A tryptophan sits in a loop of this target, a DUF1801 domain-containing protein from Maritimibacter, and offers its broad aromatic ring to a binder. The rest of the site combines strands bearing hydrophobic side chains with loops rich in charged and polar ones.

The target sequence: MAGKAETDDMKALAQRLVAIIHAALPDATLGQKWNAPSFAVAGRDLITLNLPPKGGQVRVIFHRGAKAKDTDTGARLIDEPEGRLTWPSDQRAIACFKLGEDIDGDWLSRVCQNWVRAAALG

The starting design, a 77-residue minibinder: SNDETFEMHMEVLILLFFNDLRQIIEEDGRAIREEGAGDGELTRRLVQEMIDHIRNLRRIFVRETRRVIARYIAANQ

Co-folded model of the target and the binder:
């Protein structure tokens, strides 16, 4: 489990990520899921932050909710050519942001926008 | 490492499963509460529909869990 000081650093990192995502997606609704920020577009949660109890990093989870059919064939929902996402499945992806590392805000903004666009089409 | 990837993918899958479960409870629970003290047959049918939705979510979770586990096993061959 992360200590108190690391937990505060995790929350600060999450707040910075929220600001970048919200700026990239001005039409998204910001809410809370499981004590973490979550962005909904047209009533569907598509981007949810995760603060793992062990600390060390904040995760940004790209998803399409429960009812969308998912696969693991390699036909990823978006093209992300820098290879910075990890993919539990074709329609679920994770970006990891470690404490102490600079945030690539332009990359995150593009991924968020591409995700929302792709999720709206299917 | 493969272990770290597996742990992360499972943690995320579990998180998304609980988000989906909460949504089912909120939506179907609202329908049941709006029925109120009305027709008992309609209430029983609405409860059964909620149960069916939860069973379907469980089937999806099991399938996706198997997929993540299979990838982990393959990566360690």
């Amino acid at each position: 489990m992360a200590g108190k000081a690391e937990t505060d650093d995790m929350k600060a990192l999450a707040q910075r990520l929220v600001a970048i995502i919200h700026a990239a997606l001005p039409d998204a609704t910001l809410g809370q899921k499981w004590n973490a920020p979550s962005f909904a577009v047209a009533g569907r949660d598509l981007i949810t932050l995760n603060l793992p109890p062990k600390g060390g990093q904040v995760r940004v989870i790209f998803h399409r909710g429960a009812k969308a059919k998912d696969t693991d064939t390699g036909a990823r929902l978006i093209d992300e050519p820098e290879g910075r996402l990890t993919w539990p499945s074709d329609q679920r992806a994770i970006a990891c942001f470690k404490l102490g590392e600079d945030i690539d805000g332009d990359w995150l903004s593009r991924v968020c926008q591409n995700w929302v666009r792709a999720a709206a089409l299917g | 490492s493969n272990d770290e990837t597996f742990e992360m993918h499972m943690e995320v899958l579990i998180l998304l499963f609980f988000n989906d479960l909460r949504q089912i409870i909120e939506e179907d629970g609202r329908a049941i509460r709006e029925e109120g003290a009305g027709d008992g047959e309609l209430t029983r049918r609405l409860v059964q529909e909620m149960i069916d939705h939860i069973r379907n979510l469980r089937r999806i979770f099991v399938r996706e869990t198997r997929r993540v586990i299979a990838r982990y096993i393959a990566a360690n061959q």

All structures and binding effects here are computed, and only experiments could confirm them.

The binder's first helix lies across the target's Trp34 and the strand residues Ile61 and Ile94. Its second helix meets the loops carrying the target's Asp70, Asp72, Pro88 and Arg92. Each design is made from the current lead and compared with it, beginning with the starting sequence.

The first design changes glutamate 64 to aspartate in the second helix, and predicted binding is much weaker. The binder's Glu64 forms a salt bridge with the target's Arg92, while lying near the like charge of its Asp70. Aspartate keeps the charge but is one carbon shorter. Lost reach may matter in this setting, though the variant has no reliable bound pose to check.

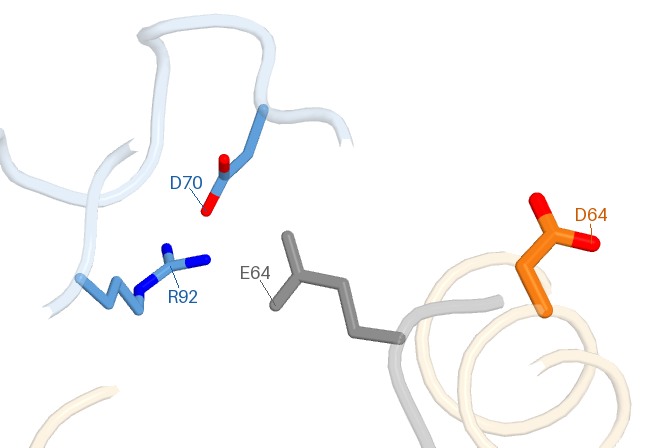
Glutamate 64 to aspartate, overlaid on the earlier pose near the target's Asp70 and Arg92, with the old side chain gray, the new one orange and target residues blue. Only one of the repeated predictions is pictured each time, with dashes for its possible hydrogen bonds; a bond that most other predictions lack is treated as absent in the text.

Combining asparagine 19 to aspartate with glutamate 64 to aspartate makes predicted affinity fall. The binder's Asn19, on the first helix, rests against the target's Lys33 and hydrogen bonds to Trp34. Aspartate has nearly the same shape, but trades a neutral amide for a negative charge. The binder's placement becomes uncertain, and the effects of the two mutations cannot be separated here.

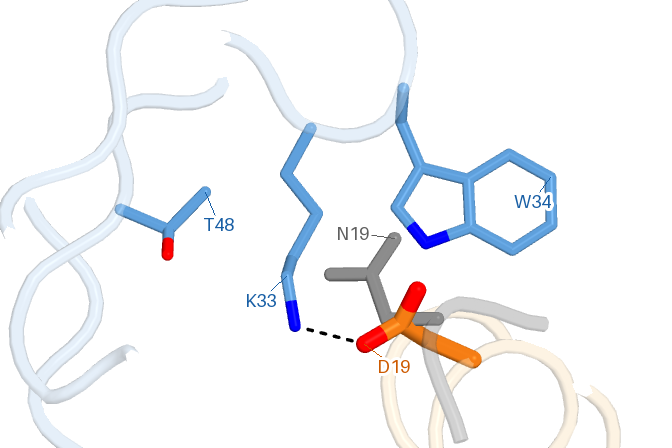
Asparagine 19 to aspartate, with the target's Lys33, Trp34 and Thr48.

With arginine 22 to valine and arginine 67 to glutamine, the design is predicted to bind more weakly. The binder's Arg22 lies against the target's Trp34, and its Arg67 against the target's Asp72. Arginine suits both neighbours, being long, flat at the tip and positive. Either replacement could give up a useful contact, but no dependable pose emerges to show which.

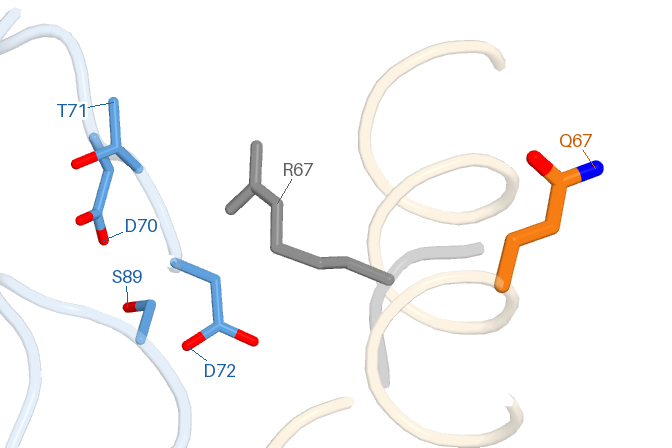
Arginine 67 to glutamine, overlaid on the earlier pose beside the target's Asp70, Thr71, Asp72 and Ser89.

Next come leucine 16 to tyrosine and arginine 67 to glutamine, and the modelled interface deteriorates sharply. The binder's Leu16 nestles against the target's His63 and Arg92, where a rigid phenol ring may be hard to accommodate. That is only an inference, since the binding arrangement is unresolved and position 67 changes too.

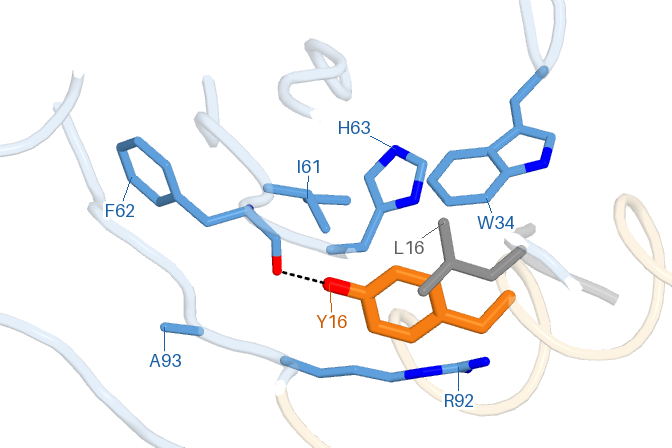
Leucine 16 to tyrosine among the target's Trp34, Ile61, His63 and Arg92.

Pairing methionine 8 to isoleucine with leucine 16 to tryptophan also leaves predicted binding far weaker. The binder's Met8 fits among the target's Arg59, Thr86, Ile94 and Cys96. Isoleucine is shorter and branches next to the backbone, while tryptophan adds considerable bulk at position 16. Either could spoil the fit, and the complex cannot be modelled with confidence.

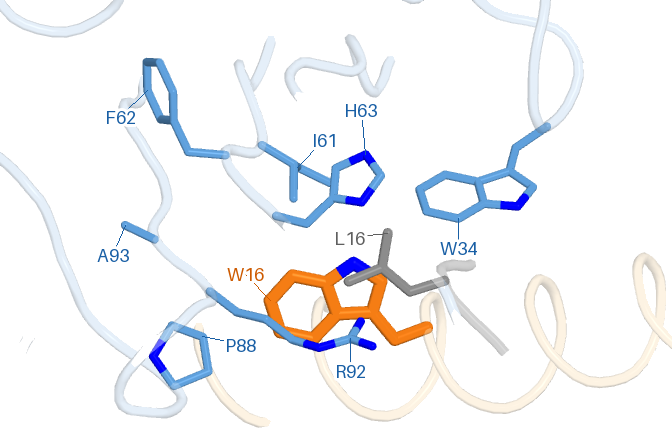
Leucine 16 to tryptophan, surrounded by the target's Trp34, Ile61, His63, Pro88 and Arg92.

Asparagine 19 to aspartate, now on its own, lowers predicted affinity. No trustworthy pose shows what replaces the contacts with the target's Lys33 and Trp34, but the loss belongs to this mutation. A nearby lysine evidently does not guarantee that an acid will help. One possible reason is that a carboxylate is costly to strip of water beside an aromatic ring.

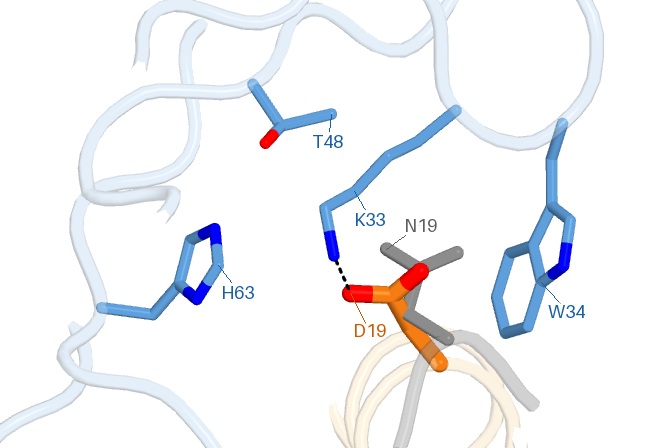
Asparagine 19 to aspartate near the target's Lys33, Trp34, Thr48 and His63.

Changing methionine 8 to tyrosine gives a design predicted to bind much more weakly. Methionine's slim, flexible chain can follow the surface around the target's Ile94 and Cys96, which a stiff ring may be unable to do. The variant's position on the target is too uncertain to confirm a clash.

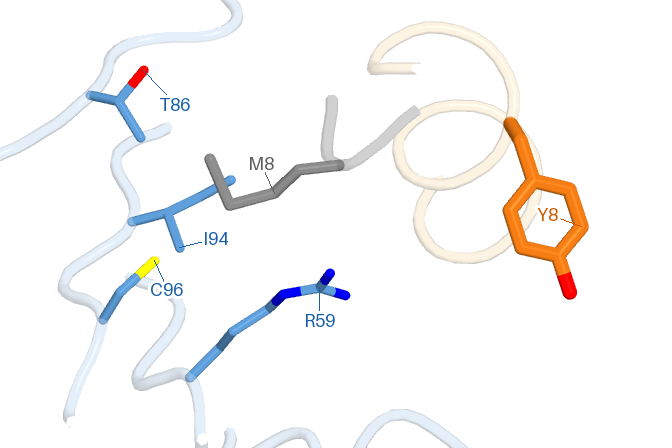
Methionine 8 to tyrosine, overlaid on the earlier pose with the target's Arg59, Thr86, Ile94 and Cys96.

When methionine 8 to valine joins leucine 15 to tyrosine, predicted affinity falls steeply. Valine has less reach than methionine, and tyrosine enlarges a binder residue that touches the target's Trp34 and Asn50. Without a credible pose, neither can be singled out. Still, both branched and aromatic replacements at position 8 appear in poorer designs, consistent with a preference for a long, flexible chain.

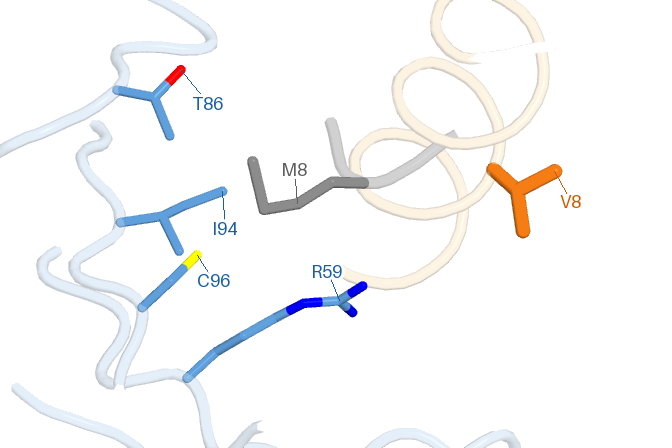
Methionine 8 to valine, overlaid on the earlier pose with the target's Arg59, Thr86, Ile94 and Cys96.

The next design combines glutamate 64 to aspartate with arginine 67 to asparagine, and predicted binding is much stronger. Where Glu64 sat between the target's Asp70 and Arg92, the binder's Asp64 now lies against the target's Ser89 and hydrogen bonds to it. Asn67 gives up the contact with the target's Asp72 and has no steady partner. On the first helix, Leu13, Asn19 and Gln23 gain close contacts with the target's Pro88, Trp34 and Ala66 respectively, while Met8 loses touch with its Thr86.

Aspartate 64 alone was unfavorable, so its effect depends on its neighbour. Perhaps shortening both side chains, about a helical turn apart, lets the binder settle differently against the loops. Asparagine 67 has not been tested alone. This design becomes the current lead, and both mutations carry forward.

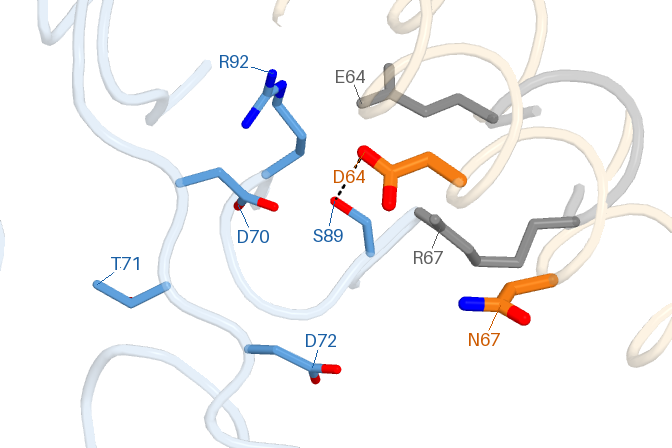
Glutamate 64 to aspartate and arginine 67 to asparagine, with the target's Asp70, Thr71, Asp72, Ser89 and Arg92.

Asparagine 19 to aspartate is tried in this new background, and the modelled interface deteriorates greatly. In the current lead, the binder's Asn19 both leans on the target's Trp34 and hydrogen bonds to it. The variant lacks a convincing pose, but the result again suggests that a neutral amide suits this spot better than a charge.

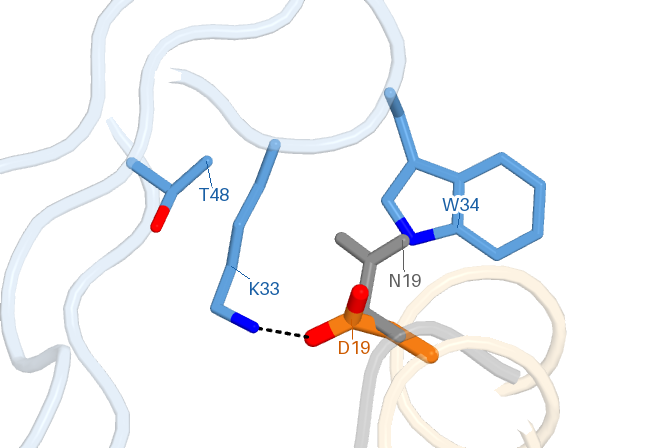
Asparagine 19 to aspartate beside the target's Lys33, Trp34 and Thr48.

Valine 47 to isoleucine leaves predicted binding essentially unchanged. Neither side chain at this second-helix position keeps contact with the target. A salt bridge appears elsewhere, between the binder's Arg63 and the target's Asp72, but brings no clear benefit, and the mutation is not kept.

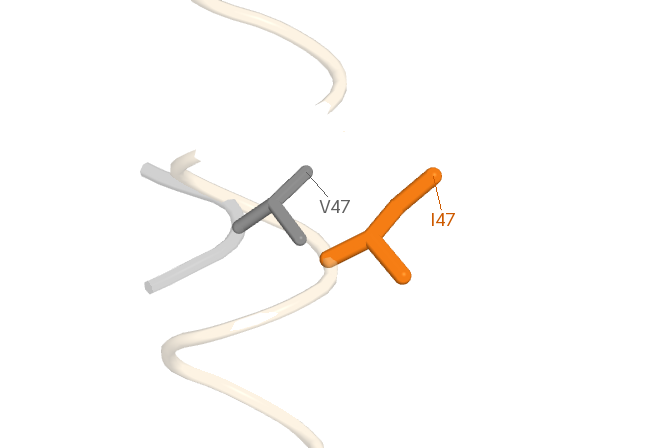
Valine 47 to isoleucine, with no target residue close enough to be drawn.

With aspartate 20 to histidine, predicted affinity drops a long way. The binder's Asp20 sits against the target's Ala66 and hydrogen bonds to its backbone. A compact carboxylate is a good acceptor for an exposed backbone NH, and a bulkier imidazole may not reproduce that geometry. How the variant would sit remains unclear.

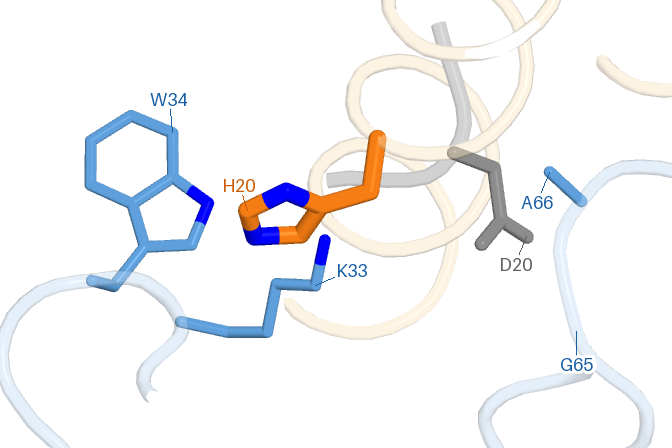
Aspartate 20 to histidine, overlaid on the earlier pose near the target's Lys33, Trp34, Gly65 and Ala66.

A design carrying asparagine 19 to aspartate and valine 47 to isoleucine is predicted to bind far more weakly. It has no reliable pose, but the single mutations help interpret it. Isoleucine 47 alone made little difference and aspartate 19 alone caused a large loss, so the likely cause is the change beside the target's Trp34.

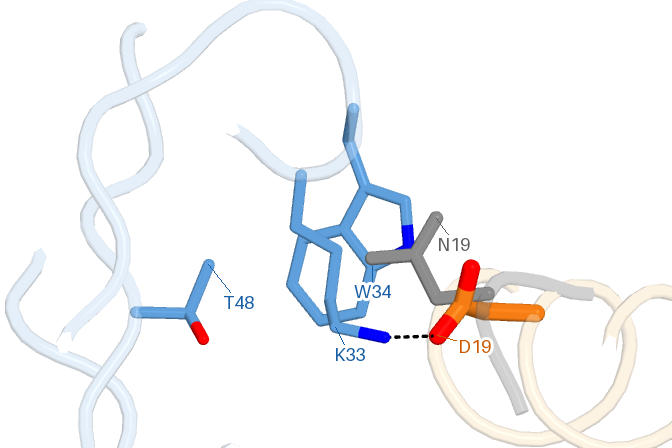
Asparagine 19 to aspartate, shown with the target's Lys33, Trp34 and Thr48.

Glycine 29 to leucine, in the first helix, makes predicted affinity rise substantially. Neither residue has a steady contact with the target, so contacts do not explain the gain. Glycine is flexible and tends to destabilize helices, whereas leucine favors them, so the mutation may help hold the binder in shape. It carries forward, and this design is now the current lead.

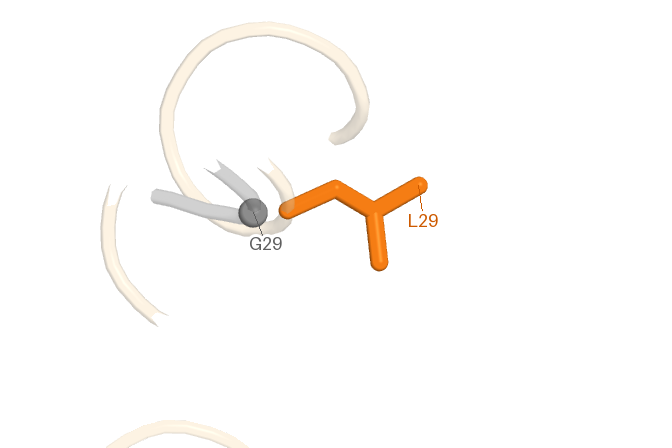
Glycine 29 to leucine, with no target residue near enough to be drawn.

After leucine 16 to lysine, predicted binding is weaker. The binder's Leu16 fits against the target's Ile61, His63 and Arg92. Lysine keeps the latter two, touches the target's Trp34 and hydrogen bonds to the backbone of its Gly65, but loses Ile61 and places a positive charge near Arg92. Elsewhere, the binder's His9 gains contact with the target's Thr86, while its Asp20 loses the hydrogen bond to Ala66. The lost contacts and repulsion probably outweigh the gains. Together with the aromatic variants, this points to a medium-sized hydrophobic side chain here.

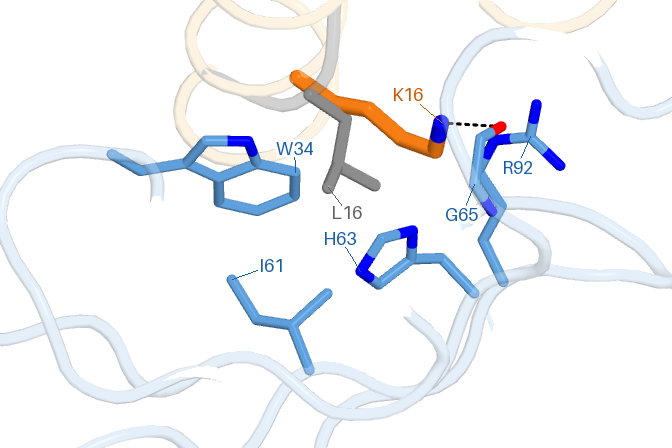
Leucine 16 to lysine among the target's Trp34, Ile61, His63, Gly65 and Arg92.

Isoleucine 24 to glutamine and valine 68 to phenylalanine together make the modelled interface deteriorate severely. The binder's Ile24 rests on the target's Lys67, which glutamine only grazes. Its Val68 meets the target's Pro88, while phenylalanine finds no steady partner. The binder's His9 also loses its hold on the target's Thr86 and Trp87, and its Leu13 leaves Pro88. New contacts, from the binder's Ile60 to the target's Lys67 and from its Arg71 to the target's Asp72, including a salt bridge, do not compensate. The pattern suggests a shift away from the Pro88 loop, though either mutation could be responsible.

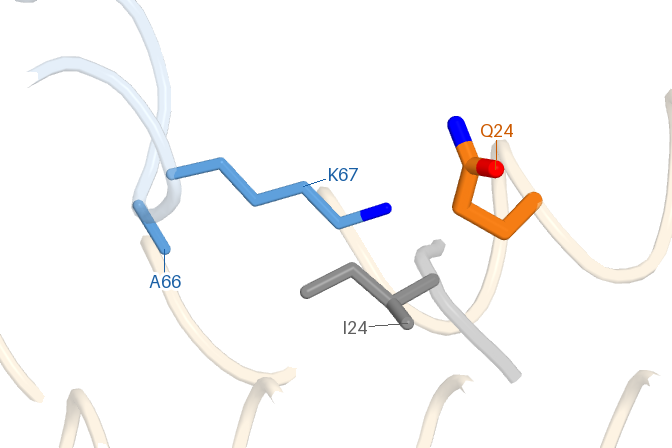
Isoleucine 24 to glutamine next to the target's Ala66 and Lys67.

With valine 68 to glutamine and arginine 71 to lysine, predicted affinity falls. The binder's Gln68 keeps contact with the target's Pro88 and adds a hydrogen bond to its backbone. However, the binder's Arg71 had hydrogen bonded to the backbone of both Trp87 and Pro88, and lysine merely brushes Trp87. Arginine's broad tip can span neighbouring carbonyls more readily than lysine's single amine. That is a plausible explanation, although neither mutation is tested alone.

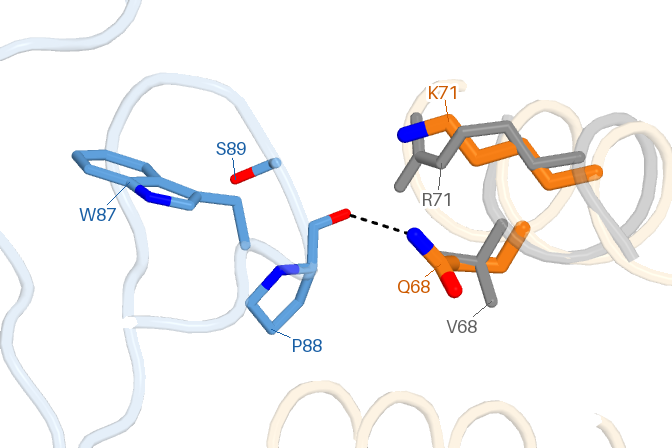
Valine 68 to glutamine and arginine 71 to lysine beside the target's Trp87, Pro88 and Ser89.

The best design overall carries glycine 29 to leucine, glutamate 64 to aspartate and arginine 67 to asparagine. It is predicted to bind much more tightly than the start, with a confidently modelled interface.

Its sequence: SNDETFEMHMEVLILLFFNDLRQIIEEDLRAIREEGAGDGELTRRLVQEMIDHIRNLRRIFVRDTRNVIARYIAANQ

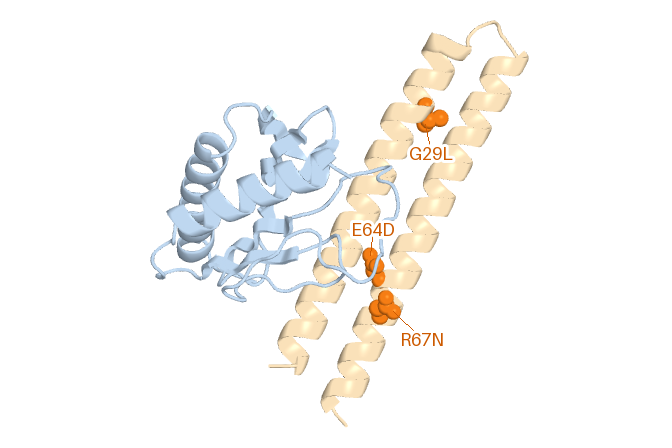
The whole final complex, with the target pale blue, the binder pale orange and the side chains that differ from the start as orange spheres.

For this target, the predictions favor a first helix with well-fitted hydrophobic side chains: a flexible methionine at 8 against the target's Ile94 and Cys96, and a leucine at 16 against its Ile61, His63 and Arg92. They favor a neutral asparagine at 19 beside the target's Trp34 and a compact aspartate at 20 for the backbone of its Ala66. The best model also has the binder's Arg22 on Trp34 and Ile24 on the target's Lys67, with salt bridges from the binder's Glu11 to Arg59, Glu27 to Arg44 and Lys67, and Asp28 to Lys67. Those acidic positions were never varied.

On the second helix, the predictions favor aspartate 64 paired with asparagine 67, with the aspartate engaging the target's Ser89 and, in the best model, Arg92. More tentatively, they favor a small valine at 68 and an arginine at 71 to hold the Pro88 loop. Away from the interface, leucine is preferred to glycine at 29. They argue against aromatic bulk at 8, 16 and 20, positive charge at 16, negative charge at 19, and shortening position 64 while arginine remains at 67.